Researcher: The target is an IPT/TIG domain-containing protein from a Planctomycetota bacterium.

Target sequence: MMARAGIGGISVEPNPAAEGGTVTVTGPPDSHVYVGHGGKTTRVKLGRDGKAKVAVPGKGGQEFTVTDGNFPKPKSVVVEIVATGRAPRIKLRGAI

Starting nanobody, numbered sequentially: QVQLVESGGGLVQAGGSLRLSCAASGFTEIIIFTHWYRQAPGKEREWVAAIMSDGSLIHYADSVKGRFTISRDNAKNTVYLQMNSLKPEDTAVYYCNVEAANRYIPEKDYWGQGTQVTVSS

Here is the predicted structure of the unmutated complex.
């Protein structure tokens, strides 16, 4: 399964992300991103290395978004959340 | 299948108001942003306003700020553009544009067919 970030924009690793874990958001140095889940959005600043660690906001089976909010053409990534400790059954979701 | 249907356009006097609607259906992707664009005859398409699907980010072009309000009805999967204090310069075809994505595919744009707004003196 492959997560895809917008080229020249932002990326999020890992994707899928573990419930209760963290992800690393990568994007332009010293810029801001917006993490959206459950009708709430959190503004996060990326460091000089273009990175920030972000707590996963939600439960396994849900998703969250990360966007740069650069209107008129924002870039966005959708992150799938999976439960930790679950015995894996390998399934290629959207290997279309 | 994905459909975006704009409505609410028409003829209105300068100083008047109109409310446009953009109804979205058939999406299997996550809608992230809905935009309004407009295009007047002989001009390039111009961005007007945007709203994030959860309502948390809203942004306007300078030319409409203070006069137009974008909003969302979550229950109807519909985005509105309330246009007040209309001017002849607002005459255009108004287009709904949706950016949607999933974890496999980055954002993709979807466009409606547009609705005509004509503002007379």
């Amino acid at each position: 399964m492959m997560a895809r970030a917008g080229i020249g924009g932002i990326s999020v690793e890992p994707n899928p992300a573990a419930e209760g874990g963290t992800v690393t958001v990568t994007g332009p140095p010293d810029s801001h991103v917006y993490v959206g889940h459950g009708g709430k959005t959190t503004r996060v600043k990326l460091g000089r290395d273009g990175k920030a660690k972000v707590a996963v906001p939600g439960k396994g089976g849900q998703e969250f978004t990360v966007t740069d909010g650069n209107f008129p053409k924002p870039k966005s990534v959708v992150v799938e959340i999976v439960a930790t400790g679950r015995a894996p059954r390998i399934k290629l979701r959207g290997a279309i | 299948q994905v459909q975006l249907v704009e409505s609410g356009g028409g003829l209105v006097q300068a100083g008047g108001s109109l409310r446009l609607s953009c109804a979205a259906s058939g999406f299997t992707e996550i809608i992230i942003f809905t935009h309004w664009y407009r295009q007047a005859p002989g001009k390039e398409r111009e961005w007007v306003a945007a709203i994030m699907s959860d309502g948390s980010l809203i942004h306007y072009a300078d030319s409409v700020k203070g006069r137009f309000t974008i909003s969302r009805d979550n229950a109807k999967n519909t985005v509105y553009l309330q246009m007040n204090s209309l001017k002849p310069e607002d005459t255009a075809v108004y287009y709904c544009n949706v950016e949607a994505a999933n974890r496999y595919i980055p954002e993709k744009d979807y466009w409606g067919q547009g609705t005509q707004v004509t503002v007379s003196s």

Modeller: All structures here, and all verdicts on whether binding rises, falls or holds, are computed rather than measured.

Researcher: What do H35E and R103D do together? The nanobody's H35 packs against target F71, and its R103 forms a salt bridge with target E80.

Modeller: Predicted binding is much weaker, and no reliable pose emerges. Aspartate could repel E80, while glutamate probably suits the aromatic F71 poorly. Either could be responsible.

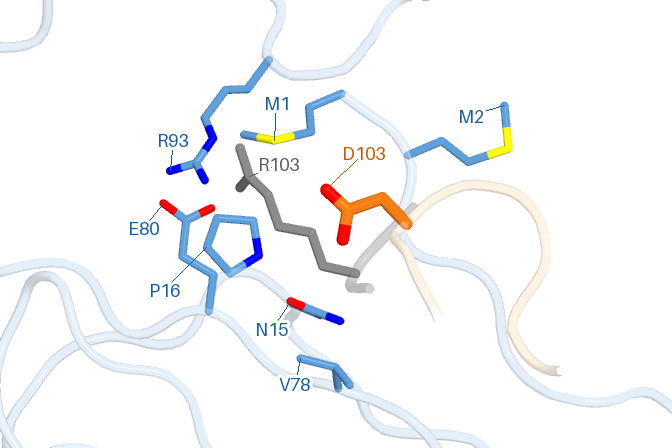
R103D overlaid on the baseline pose near target N15, P16 and E80, with the old side chain gray, the new one orange and target residues blue. Here and below, any dashes link polar atoms that lie close in one sampled model; some don't hold up in repeat predictions, and the text doesn't count them.

Researcher: What about E99L with N102L, both in CDR3? E99 rests against target P74, and N102 only grazes target V78.

Modeller: The pair is expected to hurt badly. The leucines make similar contacts, but the pose shifts. The binder's I32 and H35 gain contacts, while W47 leaves target F71 and E107 loses its hydrogen bond to the backbone of target S76. That rearrangement may be the cost.

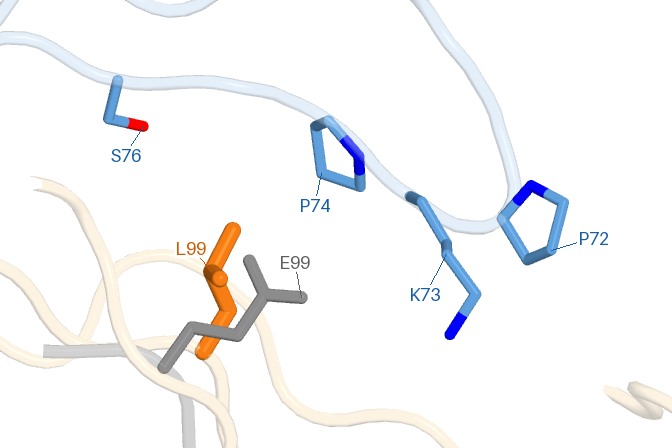
E99L beside target P72, K73 and P74.

Researcher: And I32L, E99P and Y104F? I32 in CDR1 lies against target S76, E99 against target P74, and Y104 has no stable contact.

Modeller: This candidate is a far poorer predicted binder, with no dependable pose. Proline removes a backbone NH and could distort CDR3, though the three effects cannot be separated.

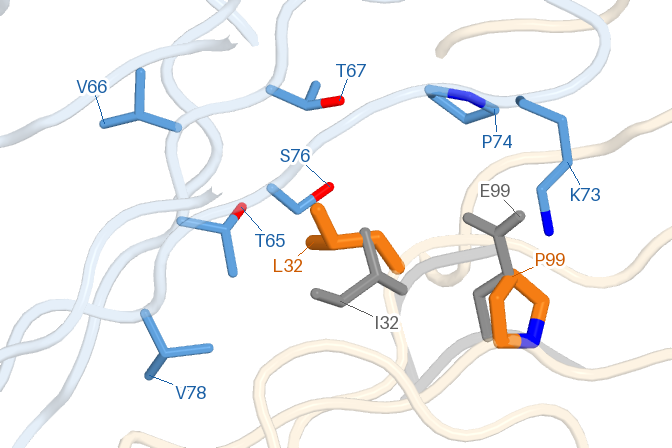
I32L and E99P overlaid on the baseline pose near target P74, S76 and V78.

Researcher: How does A101F fare alone? This CDR3 alanine just brushes target V78.

Modeller: It is predicted to be very damaging, leaving the binder's placement uncertain. A phenyl ring may be too bulky here, or may change the loop's shape.

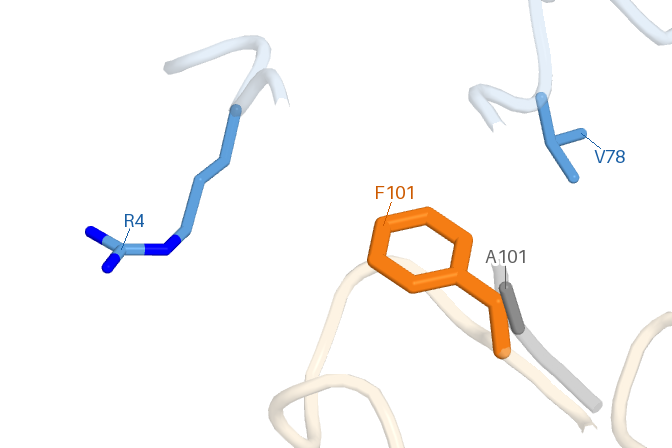
A101F overlaid on the baseline pose near target R4 and V78.

Researcher: Suppose S53R comes with E99Q. S53 in CDR2 has no lasting target contact, and E99 packs against target P74.

Modeller: Predicted binding is stronger, so both mutations enter the baseline. Q99 keeps the packing and adds a hydrogen bond to P74's backbone, plausibly because its amide can donate one where glutamate cannot. R53 stays out of steady contact, and the binder's M52 loses its packing on target T67. Glutamine is the likelier contributor, although it is not isolated.

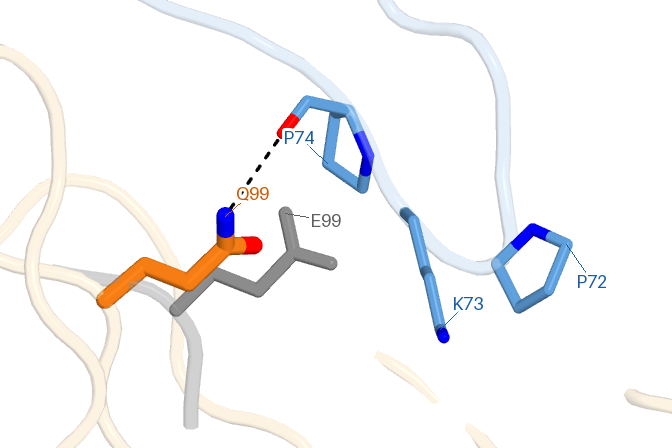
E99Q with target P72, K73 and P74.

Researcher: What happens with I30L and Q99L? I30 in CDR1 touches target E63 and V78, and Q99 has that bond to target P74.

Modeller: The combination is computed to be strongly unfavorable, and no convincing pose is found. Leucine cannot supply glutamine's hydrogen bond, and its different branching may also fit poorly at 30.

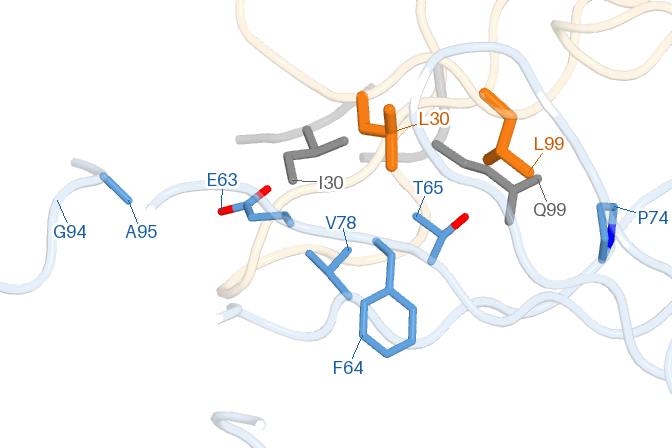
I30L and Q99L near target E63, P74 and V78.

Researcher: Consider I30T, M52F and R53S. I30 contacts target E63 and V78, M52 in CDR2 only skims target T41, T65 and T67, and R53 has no steady partner.

Modeller: Together they are expected to help, and this becomes the baseline, with serine back at 53 and Q99 retained. T30 hydrogen-bonds to E63 while still touching V78. F52 packs against target G36 and T65, where glycine's lack of a side chain probably leaves room for a ring. The binder's R103 also reaches target P16, while L57 leaves target F71.

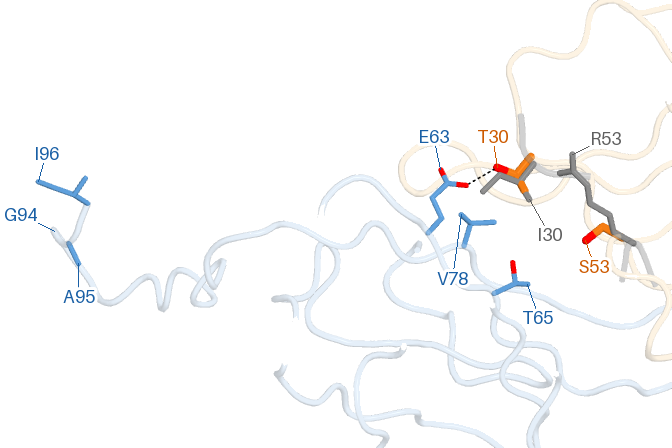
I30T and R53S with target E63, T65 and V78.

Researcher: What if T30I alone restores the isoleucine? T30 bonds to target E63 and packs against target V78.

Modeller: That makes a poorer predicted binder. I30 touches E63 without a hydrogen bond and loses V78, although the binder's L57 regains target F71. The two side chains branch alike, so threonine's hydroxyl is probably what suits this spot beside a carboxylate.

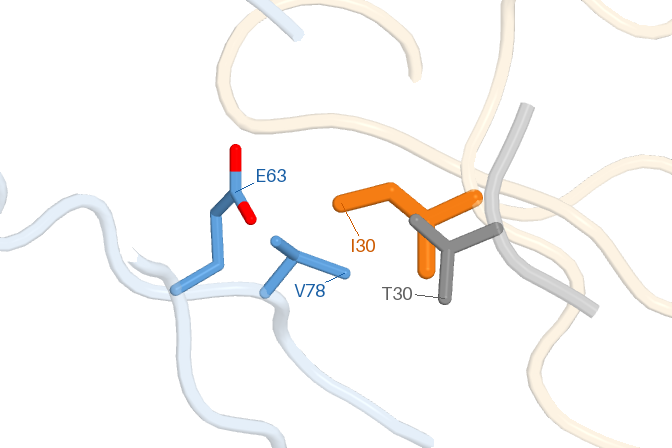
T30I beside target E63 and V78.

Researcher: How about F33Q with S56D? F33 in CDR1 packs against target T67, F71 and P74, and S56 in CDR2 hydrogen-bonds to target T41.

Modeller: Predicted binding is far weaker, without a trustworthy pose. Glutamine puts a polar group into a largely nonpolar patch, and aspartate replaces a hydroxyl with a charge. Both are plausible causes.

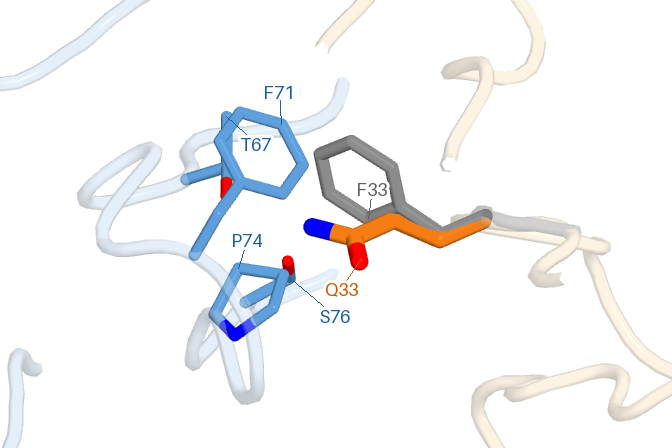
F33Q overlaid on the baseline pose near target T67, F71 and P74.

Researcher: Take D54Y, L57M and E107D. On the target, D54 touches G39 and bonds to T41, L57 lies against Y34 and T41, and E107 contacts K75 and S76, bonding to the latter's backbone.

Modeller: The set is predicted to be tolerated, scarcely differing from the baseline, which stays. Y54 packs against target G36, H37 and T65, bonds to T65, and makes a backbone hydrogen bond with T41. M57 touches target Y34 and F71, and D107 keeps the S76 bond. However, the binder's S56 loses its bond to T41, T30 leaves target V78, and F52 trades T65 for T41. Gains and losses may cancel.

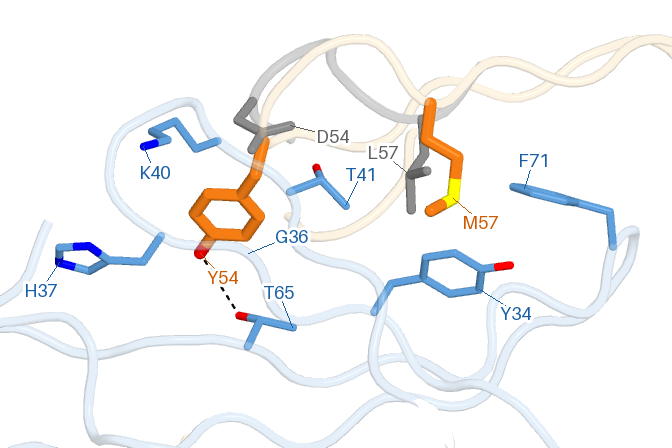
D54Y and L57M among target Y34, G36, H37, T41, T65 and F71.

Researcher: What does F33I do by itself, given that F33 spans target T67, F71 and P74?

Modeller: It is expected to hurt severely. I33 reaches only P74. The binder's F52 picks up target Y34 and F71, but T30 loses its bond to target E63 and its contact with V78, and I32 leaves target S76. The smaller side chain apparently cannot span the patch, unsettling the rest of CDR1.

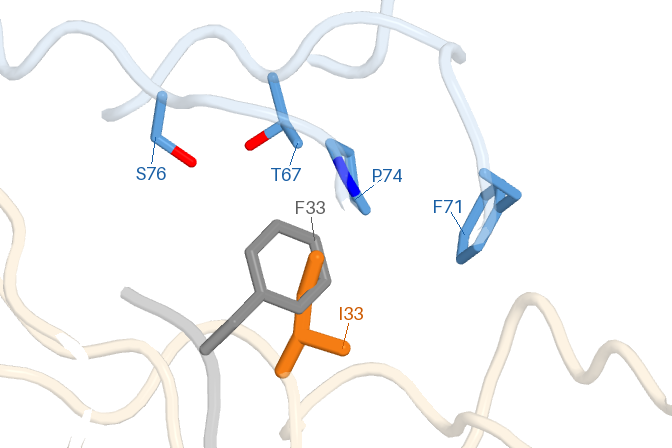
F33I facing target T67, F71 and P74.

Researcher: And F33L, replacing the same ring against those three target residues?

Modeller: This too is computed to be highly unfavorable. Leucine retains F71 and P74 but misses T67. The binder's T30 and I32 both lose target V78, and H35 loses P74, despite new contacts in CDR2. Hydrophobicity alone seems insufficient, and the ring's size and flat face probably matter.

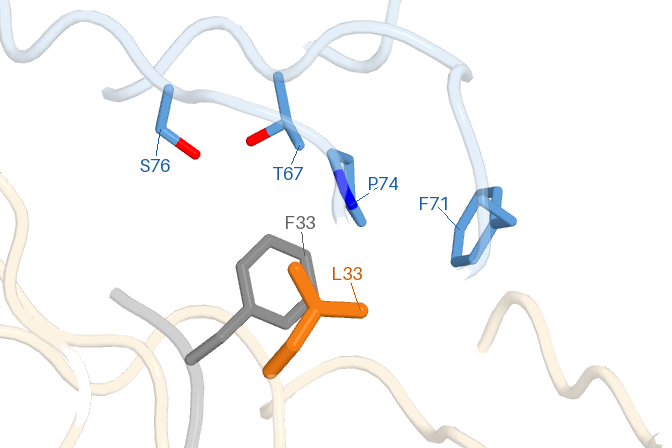
F33L facing target T67, F71 and P74.

Researcher: What about T30I with R103K? T30 contacts target E63 and V78, while R103 lies along target N15, P16 and E80, with a salt bridge to E80.

Modeller: Predicted binding is weaker. I30 touches both partners but lacks the hydrogen bond. K103 only packs against E80, with no salt bridge, suggesting that arginine's broader, longer tip fits better. Since T30I is already unfavorable alone, lysine's own cost is unclear.

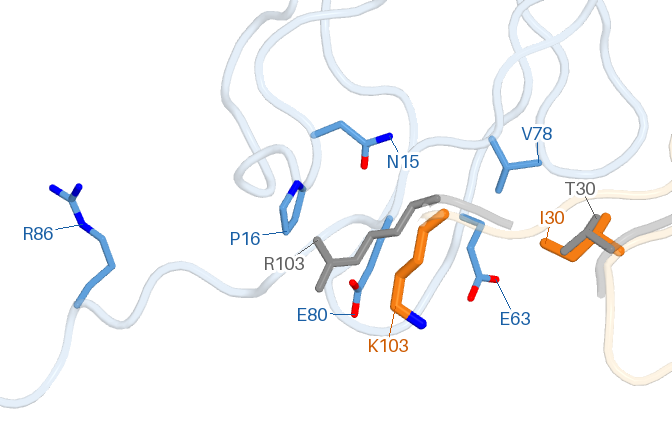
R103K and T30I with target N15, P16, E63, V78 and E80.

Researcher: How do T30S, F33G and Y104R fare? T30 bonds to target E63 and touches V78, F33 covers target T67, F71 and P74, and Y104 hardly meets target E80.

Modeller: They are predicted to be severely damaging, and no pose is assigned with confidence. Glycine removes the whole side chain at 33, a likely cause given the single substitutions there. We learn little about the other two mutations.

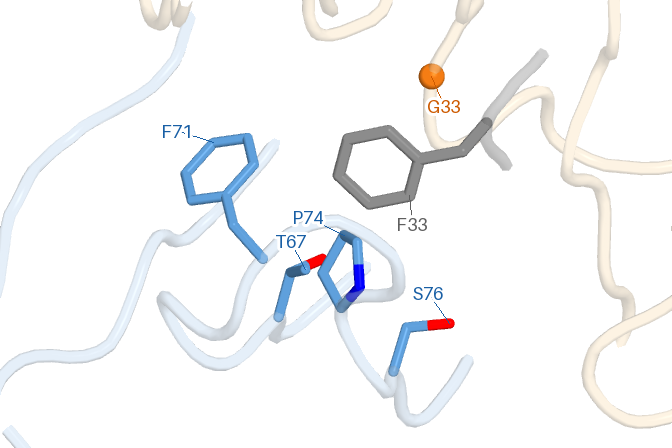
F33G overlaid on the baseline pose near target T67, F71 and P74.

Researcher: And D54N alone? D54 sits against target G39 and hydrogen-bonds to target T41.

Modeller: It is predicted to be advantageous and joins the baseline. N54 keeps the T41 bond but loses the G39 contact, so these contacts do not explain the gain. Perhaps a neutral amide costs less to strip of water than a carboxylate does.

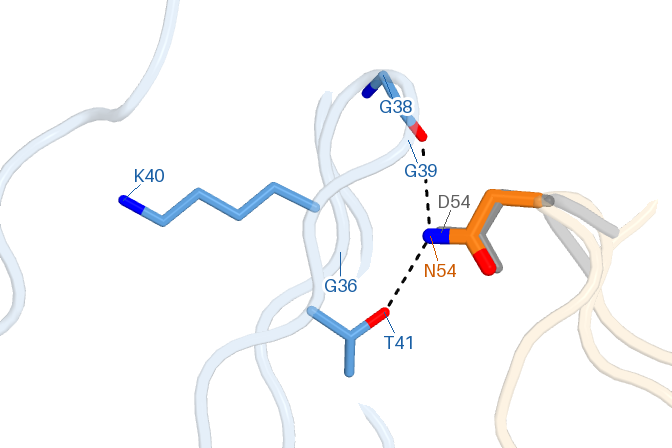
D54N near target G39, K40 and T41.

Researcher: What about F52V, S56F and R103Y? F52 packs against target G36, T65 and T67, and S56 bonds to target T41. R103 touches target N15, P16 and E80, with a hydrogen bond to N15's backbone and the E80 salt bridge.

Modeller: The candidate is a much poorer predicted binder. V52 has no stable contact, F56 only grazes T41, and Y103 keeps the packing but neither polar interaction. The binder's T30 and I32 also leave target V78. Each mutation removes something, so the cost may be shared.

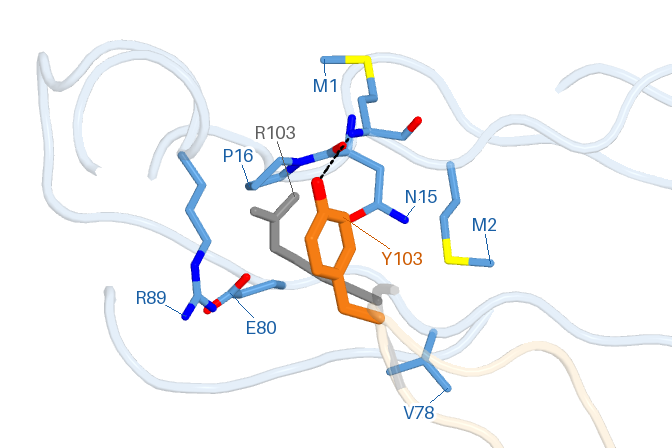
R103Y beside target N15, P16 and E80.

Researcher: Which design comes out best overall?

Modeller: The one carrying I30T, M52F, D54N and E99Q. Its predicted binding is much stronger than the starting nanobody's, and its modelled interface is confident.

Its sequence is: QVQLVESGGGLVQAGGSLRLSCAASGFTETIIFTHWYRQAPGKEREWVAAIFSNGSLIHYADSVKGRFTISRDNAKNTVYLQMNSLKPEDTAVYYCNVQAANRYIPEKDYWGQGTQVTVSS

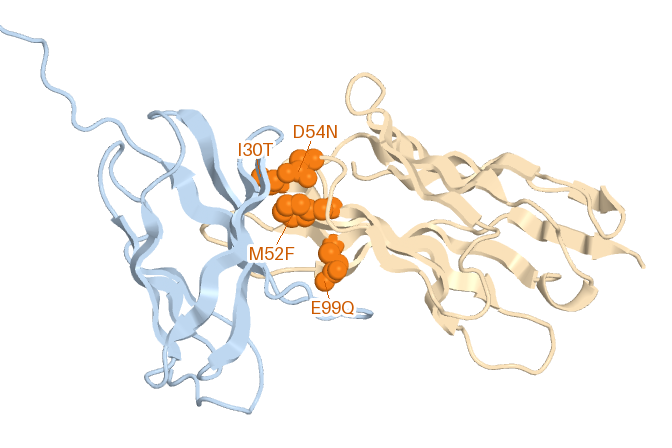
The whole final complex, with the target pale blue, the binder pale orange and side chains that differ from the start as orange spheres.

Researcher: What does this target want from a binder?

Modeller: The predictions favor nonpolar cover for the target's F71–P74 loop, centered on the binder's F33 and supported by H35, W47, A50 and H59. Along the target's strands, they favor I32 against T65, S76 and V78, and F52 against G36, T65 and T67.

Around that packing, they favor well-placed polar groups: T30 for target E63, neutral N54 and S56 for target T41, Q99 for the backbone of target P74, and R103 for target E80 and N15. An acidic residue at 107 bonds to target S76. Single mutations support the choices at 30, 33 and 54, while those at 52, 56, 99 and 103 rest on combined changes and modelled contacts.

The predictions argue against replacing the ring at 33 with an aliphatic side chain, putting a bulky ring at 101, or restoring isoleucine at 30. More tentatively, they disfavor leucine or proline at 99, a small residue at 52, and giving up the serine at 56 or the arginine at 103.